Target, a helix-turn-helix transcriptional regulator from Hamadaea: MAHDDCYGFVSDCRIRAVTELLSHTWDPVVLIALRPGPQRRSTLITAIGDISDKALTESLRRLTDRGLVTRTSESTARNVEYRLTPVGASLVQGPLATIGQWAMDHGDELLEPAAA

Starting minibinder: SGLSAEELKRRALRAAGSFLRKLESAPSDEEAAAAMAELYKNVEKVMKAIDSSDDLSDEEKRELKASVLFLFGFGFLSFLRVILRRRRSSSS

The two are predicted to dock like this:
């Protein structure tokens, strides 16, 4: 059996997706809004709030192009939903939640200069 | 208070969205830090409301807290990136 030709490709996709996530303000918020399962665009706008139509459209396009989100076209074209890919779901469950927990546990120390 | 899972999620998402908009428009590190402190406070409120809920199972609490922590972690890193970008721009 041939060795795994996609081994480096899969790792590269994850590294690139994480880097791009930090570059675009709305992308992580859209990812979290998709965590419960497939969502239509209108549901995402309502759930997120404060996001413009343009910003959501651009975010979904970027996330889809990077393989973190996929469009699910059911039997009708107007019933388009977005959902996390397996890579996207793994990212959402990954290190940002850990960093968030660490910051919650030590946030006072980060927001105020340490006296000692 | 006994807010539903959907309401708690909405509050977390709105807190993150409000923070990100304030961060994008913050003219100084001081205003960016104030937005970050506000996000911290809002996330703490949501986390406490999740913990005190009688309507959520332990598993639902765990999943919702993970989502809230993800948003907070991203907010924290976004804050650092903005601060570091400004300092690189003003270095001499």
């Amino acid at each position: 059996m041939a060795h795994d030709d996609c081994y480096g490709f899969v790792s590269d996709c994850r590294i690139r997706a994480v880097t791009e996530l930090l570059s675009h303000t709305w992308d992580p918020v859209v990812l979290i809004a998709l965590r419960p399962g497939p969502q239509r665009r209108s549901t995402l706008i309502t759930a997120i709030g404060d996001i413009s139509d343009k910003a959501l459209t651009e975010s979904l396009r970027r996330l889809t192009d990077r393989g973190l989100v996929t469009r699910t076209s059911e039997s009708t074209a107007r019933n388009v939903e977005y959902r996390l890919t397996p890579v996207g779901a793994s990212l959402v469950q990954g290190p940002l939640a850990t960093i968030g927990q660490w910051a919650m546990d030590h946030g006072d120390e980060l927001l105020e200069p340490a006296a000692a | 208070s006994g807010l539903s899972a959907e309401e708690l999620k909405r509050r977390a998402l709105r807190a993150a969205g409000s923070f990100l908009r304030k961060l994008e428009s913050a003219p100084s590190d001081e205003e960016a830090a104030a937005a970050m402190a506000e996000l911290y406070k809002n996330v703490e409120k949501v986390m406490k409301a999740i913990d005190s809920s009688d309507d959520l199972s332990d598993e639902e609490k765990r999943e919702l807290k993970a989502s809230v922590l993800f948003l907070f972690g991203f907010g924290f890193l976004s804050f650092l990136r903005v601060i570091l970008r400004r300092r690189r721009s003003s270095s001499s």

All structures and outcomes here are computed predictions, and no binding has been measured.

## Candidate 1: V43L

The starting design serves as the first baseline. V43L enlarges a residue in the binder's second helix that rests against target M104. The candidate ranks worse and is set aside. It has no reliable predicted placement on the target, so its contacts are unknown, but the space beside M104 may be too tight for leucine.

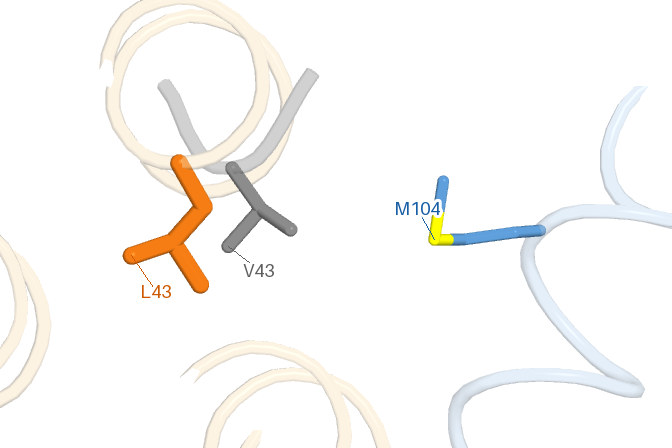
Binder mutation V43L beside target M104, with the old side chain in gray, the new one in orange and the target residue in blue. Throughout, dashed lines are the polar contacts of just the one model drawn; some don't hold up in repeat predictions, and the text doesn't count them.

## Candidate 2: R21I and F72L

R21I replaces a first-helix arginine that hydrogen-bonds to the backbone of target D50, and F72L removes a third-helix ring lying against target G100, A103 and M104. Computed binding is essentially unchanged, and the baseline stays. I21 meets target W26, while L72 keeps G100 and M104 but loses A103. Binder Y40 also loses target G107. The gains and losses may offset each other.

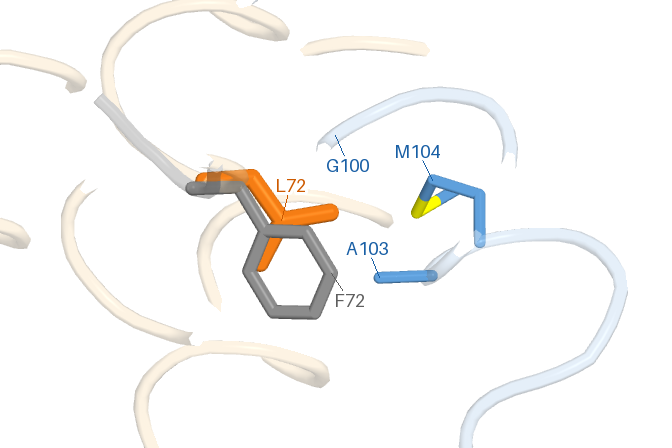
Binder mutation F72L with target G100, A103 and M104.

## Candidate 3: L20Y and L77S

L20Y changes a first-helix leucine touching target T25 and W26, and L77S changes a third-helix leucine touching target L96. This is a poorer predicted binder, and neither mutation is kept. The model settles on no dependable complex. Tyrosine could crowd its site, or the small, polar serine could leave L96 uncovered.

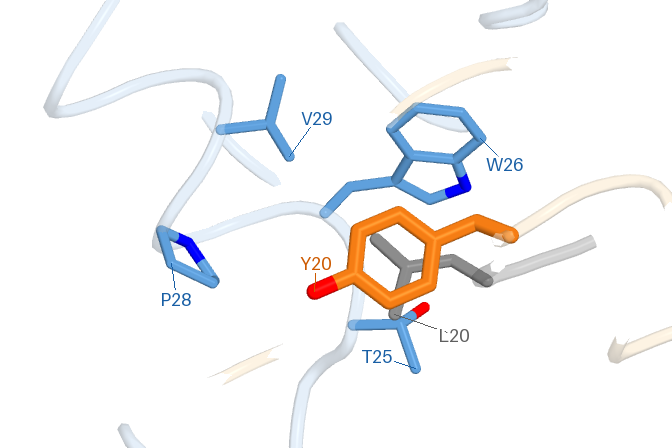
Binder mutation L20Y with target T25, W26, P28 and V29.

## Candidate 4: M36Y

M36Y puts an aromatic ring in the second helix, where methionine only grazes target L111. Computed binding goes up sharply, and the candidate becomes the baseline. Y36 now packs against L111, and binder F76 gains target W102, although binder R21 loses its hydrogen bond to target D50. The broad, rigid ring probably covers the leucine better than flexible methionine does.

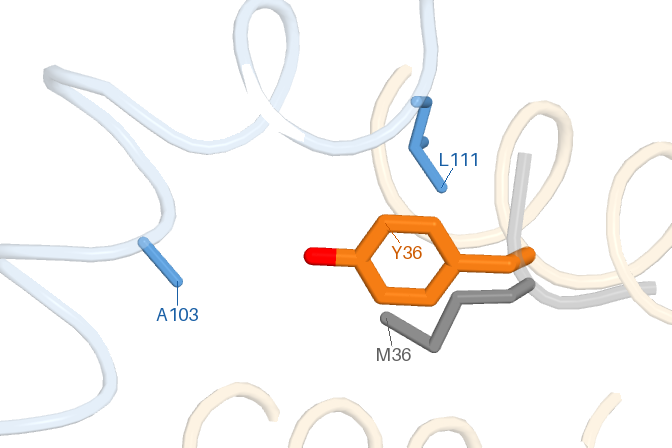
Binder mutation M36Y with target A103 and L111.

## Candidate 5: R14T and G17N

R14T and G17N both fall in the first helix, where R14 hydrogen-bonds to the backbone of target T46 and G17 lightly contacts target W26 and D50. The pair ranks far lower and is dropped. No trustworthy binding arrangement emerges. Threonine is probably too short to keep the bond, and asparagine may not fit where glycine approaches the target.

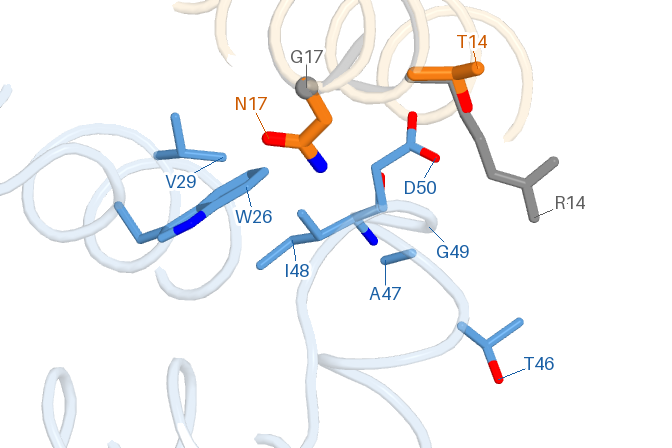
Binder mutations R14T and G17N, overlaid on the baseline pose, near target W26, T46 and D50.

## Candidate 6: L71F and F74M

In the third helix, L71F enlarges a residue touching target V29 and I32, while F74M removes a ring set against target L22, T25 and P28. Computed binding goes down steeply, leaving the baseline in place. The binder's position becomes uncertain. Both new residues are hydrophobic, which suggests that this surface requires a particular shape as well as nonpolar character.

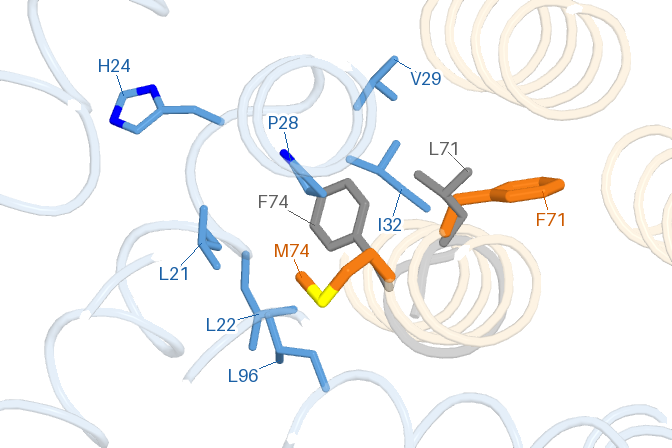
Binder mutations L71F and F74M with target L22, P28, V29 and I32.

## Candidate 7: R81M

R81M replaces a third-helix arginine that donates a hydrogen bond to the backbone of target L22. The candidate ranks lower, so arginine stays. M81 makes no lasting contact with the target. Its side chain cannot donate a hydrogen bond, which plausibly accounts for the decline.

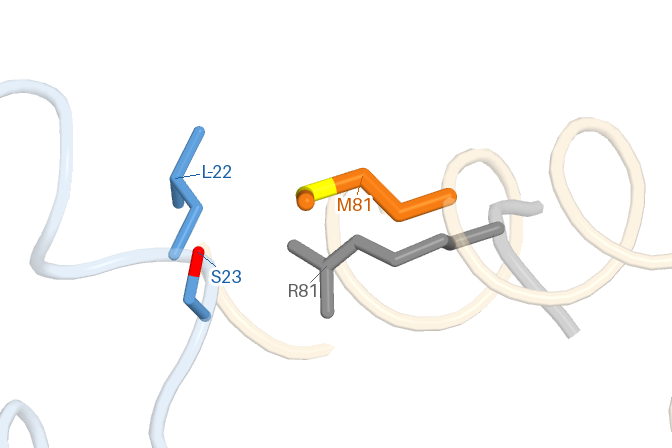
Binder mutation R81M with target L22 and S23.

## Candidate 8: E63W and F74R

E63W alters a third-helix residue in marginal contact with target R35, and F74R replaces the ring against target L22, T25 and P28. The result is a much poorer predicted binder and is discarded. Its position on the target is unresolved. A charge in the largely nonpolar site of F74 is a likely cost, though the bulky tryptophan may contribute.

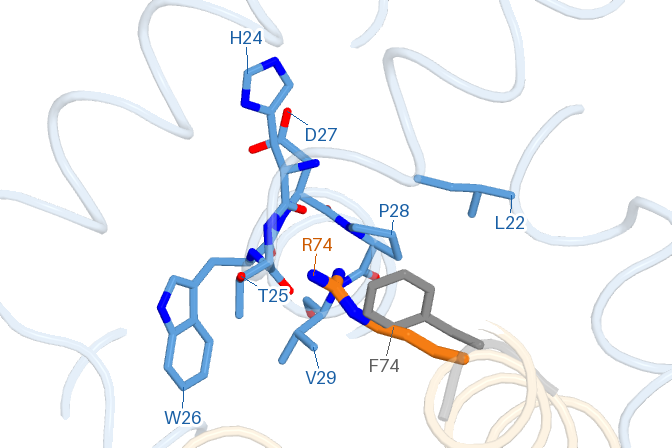
Binder mutation F74R, overlaid on the baseline pose, near target L22, T25 and P28.

## Candidate 9: G17E and F74L

G17E adds an acidic side chain where glycine skims target W26 and D50, and F74L shrinks the residue touching target L22, T25 and P28. This candidate ranks far worse and is not retained. The prediction gives no reliable contacts. Glutamate could crowd W26 or repel D50, and leucine may fail to fill the space left by the ring.

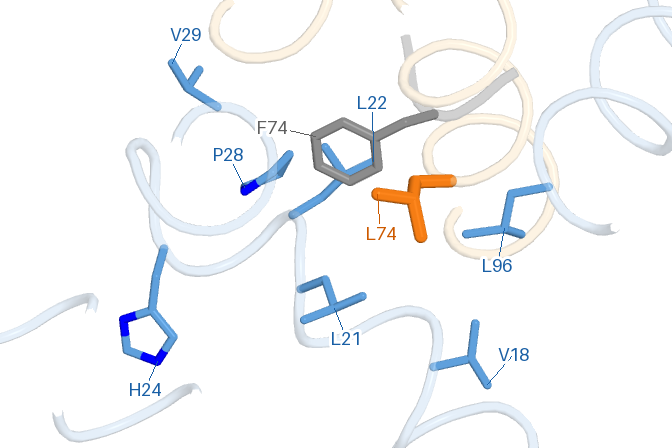
Binder mutation F74L with target L21, L22, P28 and L96.

## Candidate 10: R10I and R11K

R10I and R11K change neighboring arginines in the first helix. R10 brushes target T46 and A47, whereas R11 has no persistent target contact. The candidate ranks higher, and both mutations join M36Y in the baseline. I10 packs against A47, K11 remains unengaged, and binder R21 regains its hydrogen bond to the backbone of target D50. A compact nonpolar residue may suit the alanine better than arginine does, but neither mutation is tested alone.

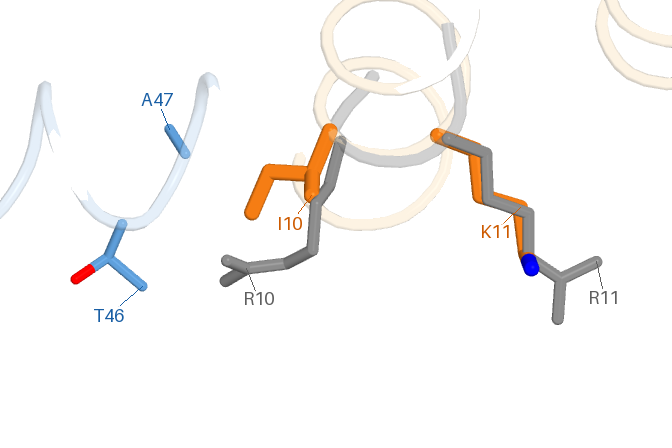
Binder mutations R10I and R11K with target T46 and A47.

## Candidate 11: I10V and F72I

I10V shortens the residue against target A47, and F72I replaces the ring spanning target G100, A103 and M104. Computed binding goes down by a wide margin, and the baseline holds. V10 still touches A47, and I72 keeps G100 and M104 while losing A103. Candidate 2 loses A103 too, without an overall penalty, so the contacts alone do not explain this result. Isoleucine's branching near the backbone may fit poorly at 72, or valine may cover A47 less fully.

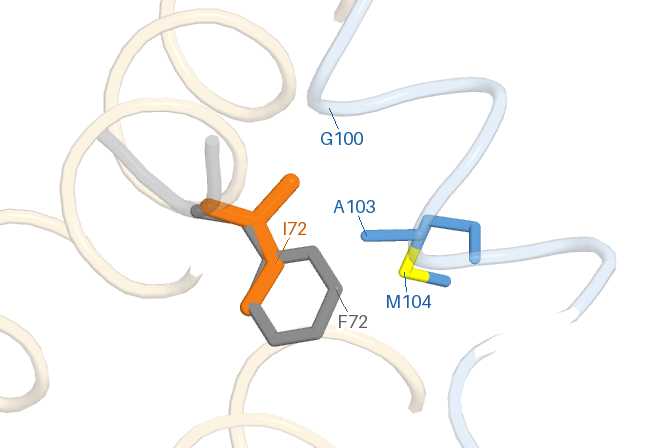
Binder mutation F72I with target G100, A103 and M104.

## Candidate 12: G17N and L71F

G17N, at the glycine just touching target W26 and D50, is combined with L71F, at the leucine against target V29 and I32. The combination ranks far lower and is rejected. It cannot be placed on the target with confidence. Both mutations add bulk, and either could hold the surfaces apart.

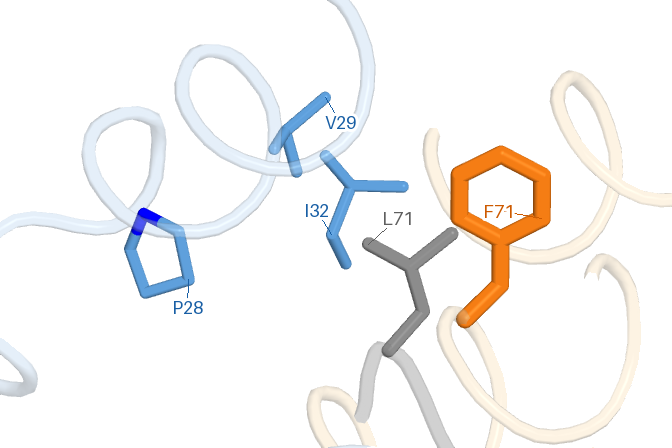
Binder mutation L71F with target P28, V29 and I32.

## Candidate 13: F74M

F74M alone replaces the ring that contacts target L22, T25 and P28. It gives a much poorer predicted binder and is not adopted. M74 keeps P28 and reaches target L96, but gives up L22 and T25. Elsewhere, binder E24 gains a hydrogen bond to target W26, and binder I10 loses target A47. The ring appears to seat the binder in a way that a flexible chain cannot.

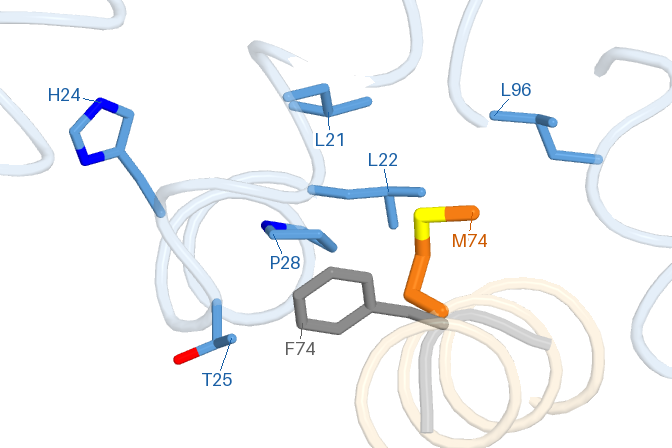
Binder mutation F74M with target L22, T25, P28 and L96.

## Candidate 14: L69N and F79W

Two third-helix residues change: L69N at a leucine against target A97 and Q101, and F79W at a ring against target L111. The candidate ranks worse, and the baseline is unchanged. N69 keeps both partners, adds target G100 and hydrogen-bonds to Q101, while W79 only grazes target L110. Binder R21 gains target W26, but binder Y40 loses its hydrogen bond to target M104. The added contacts may not repay the lost hydrophobic burial.

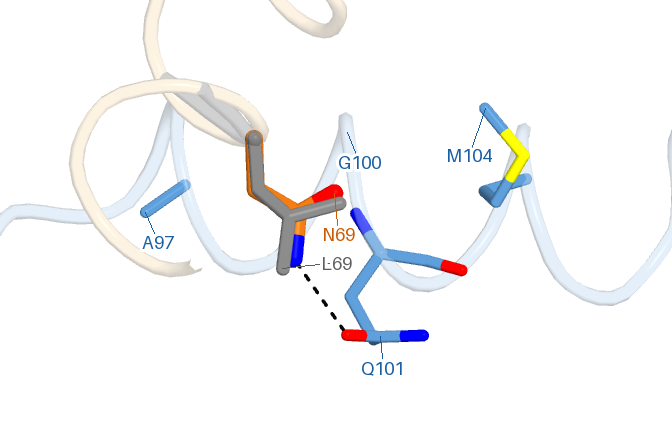
Binder mutation L69N with target A97, G100, Q101 and M104.

## Candidate 15: L20A

L20A trims a first-helix leucine that rests on target T25 in the current baseline. Computed binding goes down greatly, so leucine is retained. A20 touches T25 and also target W26. Binder F74 trades T25 for target L21 and L96, I10 loses target A47, and R81 loses its bond to target L22. These scattered changes suggest that leucine's bulk helps position the wider interface.

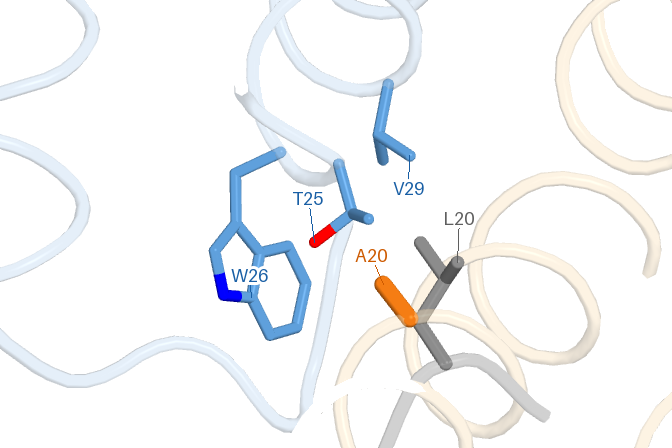
Binder mutation L20A with target T25, W26 and V29.

## Candidate 16: G17A and F74Y

G17A adds a methyl group where glycine scarcely reaches target W26 and D50, and F74Y adds a hydroxyl to the ring against target L22, T25 and P28. This is a better predicted binder, and both mutations enter the baseline. A17 packs against target W26, I48 and D50. Y74 preserves the ring's contacts and hydrogen-bonds to the T25 backbone, while binder R21 gains W26. Both small additions seem to extend the existing fit, although their separate contributions are unknown.

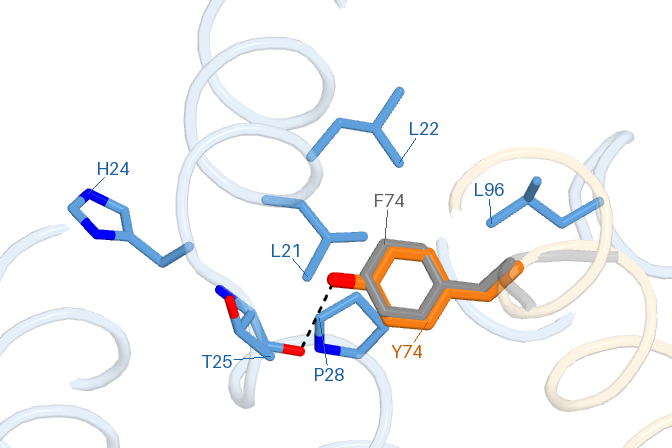
Binder mutation F74Y with target L22, T25, P28 and L96.

## Candidate 17: E44W

E44W places a large ring in the second helix, where glutamate makes only glancing contact with target M104. The candidate ranks about level with the baseline and is not carried forward. W44 packs against M104, but binder Y40 loses its hydrogen bond to that residue's backbone. One interaction may simply replace the other.

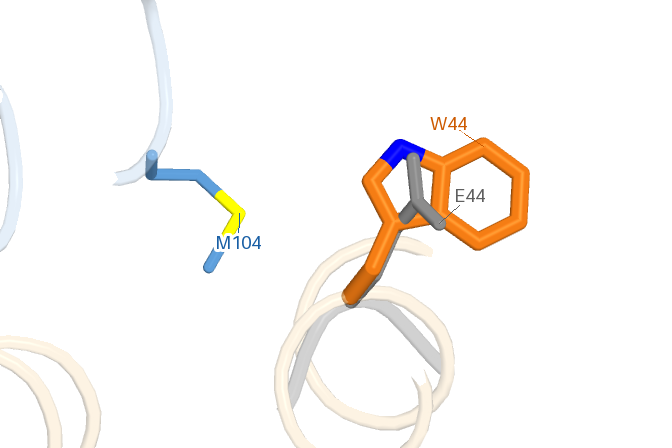
Binder mutation E44W with target M104.

## Candidate 18: A37R and Y40F

A37R changes a second-helix alanine touching target L111. Y40F removes the hydroxyl from a nearby tyrosine that contacts target M104, G107 and L111 and hydrogen-bonds to the M104 backbone. Computed binding stays about the same, and neither mutation is kept. R37 retains L111 and forms a salt bridge with target E112, while F40 loses the hydrogen bond and L111. The charge pair may balance these losses.

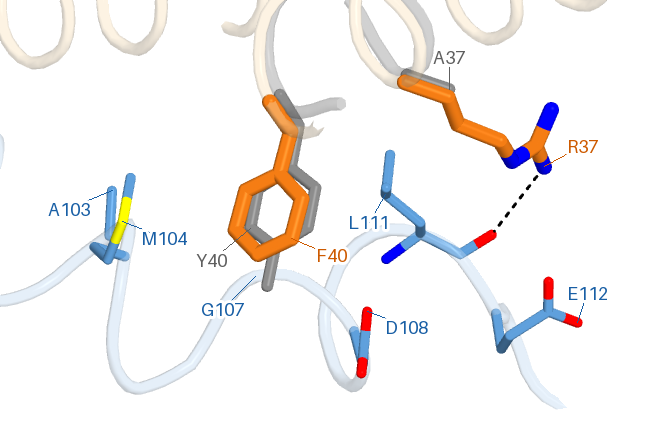
Binder mutations A37R and Y40F with target M104, G107, L111 and E112.

## Candidate 19: V68A

V68A shortens a third-helix valine that has no consistent contact with the target. The candidate ranks lower, and valine stays. A68 does not engage the target either, so interface contacts offer no explanation. Valine may support the binder's own packing.

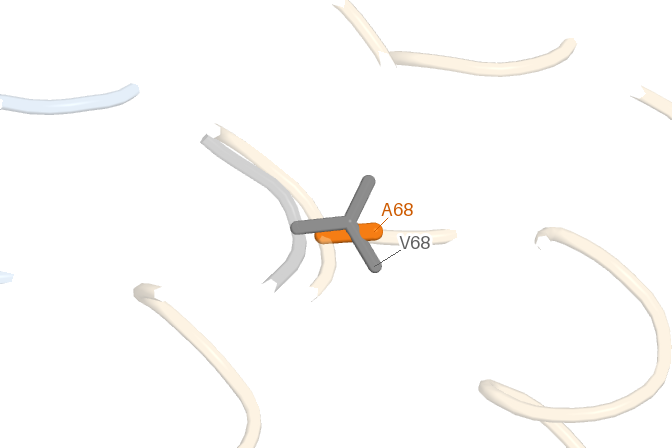
Binder mutation V68A, with no target residue near enough to be drawn.

## Final design

Candidate 16 is the best design overall. It carries R10I, R11K, G17A, M36Y and F74Y, ranks far better than the starting design, and has a confidently predicted interface.

Final sequence: SGLSAEELKIKALRAAASFLRKLESAPSDEEAAAAYAELYKNVEKVMKAIDSSDDLSDEEKRELKASVLFLFGYGFLSFLRVILRRRRSSSS

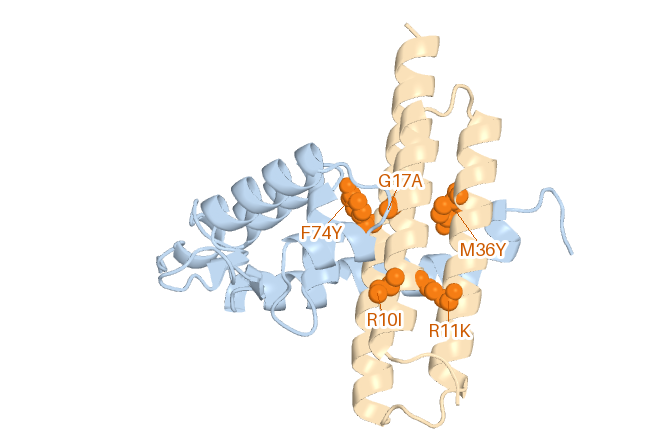
The final complex, with the target in pale blue, the binder in pale orange and side chains that differ from the start as orange spheres.

## What the predictions favor

The predictions favor a mostly hydrophobic interface built around the binder's third helix. F70, L71, Y74 and L77 cover a surface including target L22, P28, V29, I32 and L96, while L69, F72 and F76 follow the target from A97 to L110. Position 74 favors an aromatic ring, and tyrosine there can also bond to the target backbone. Methionine is strongly disfavored at 74, and leucine and arginine appear only in pairs that rank far lower.

In the first helix, the preferred combination is isoleucine at 10 against target A47, a small alanine at 17 against target W26, I48 and D50, and leucine at 20 beside target T25. Binder R14 and R21 add hydrogen bonds to the target backbone. In the second helix, tyrosine at 36 against target L111 gives the largest gain in computed binding, and valine is preferred to leucine at 43, beside target M104.

The predictions argue against cutting L20 or V68 to alanine, and against methionine at 81, although the R81 bond is not evident in the final complex. On the weaker evidence of paired mutations, they also discourage asparagine or glutamate at 17, phenylalanine at 71 and isoleucine at 72. New contacts at 37, 44 and 69 bring no net gain in candidates that also lose the Y40 hydrogen bond. The favored changes tighten loose contacts while preserving the central hydrophobic packing.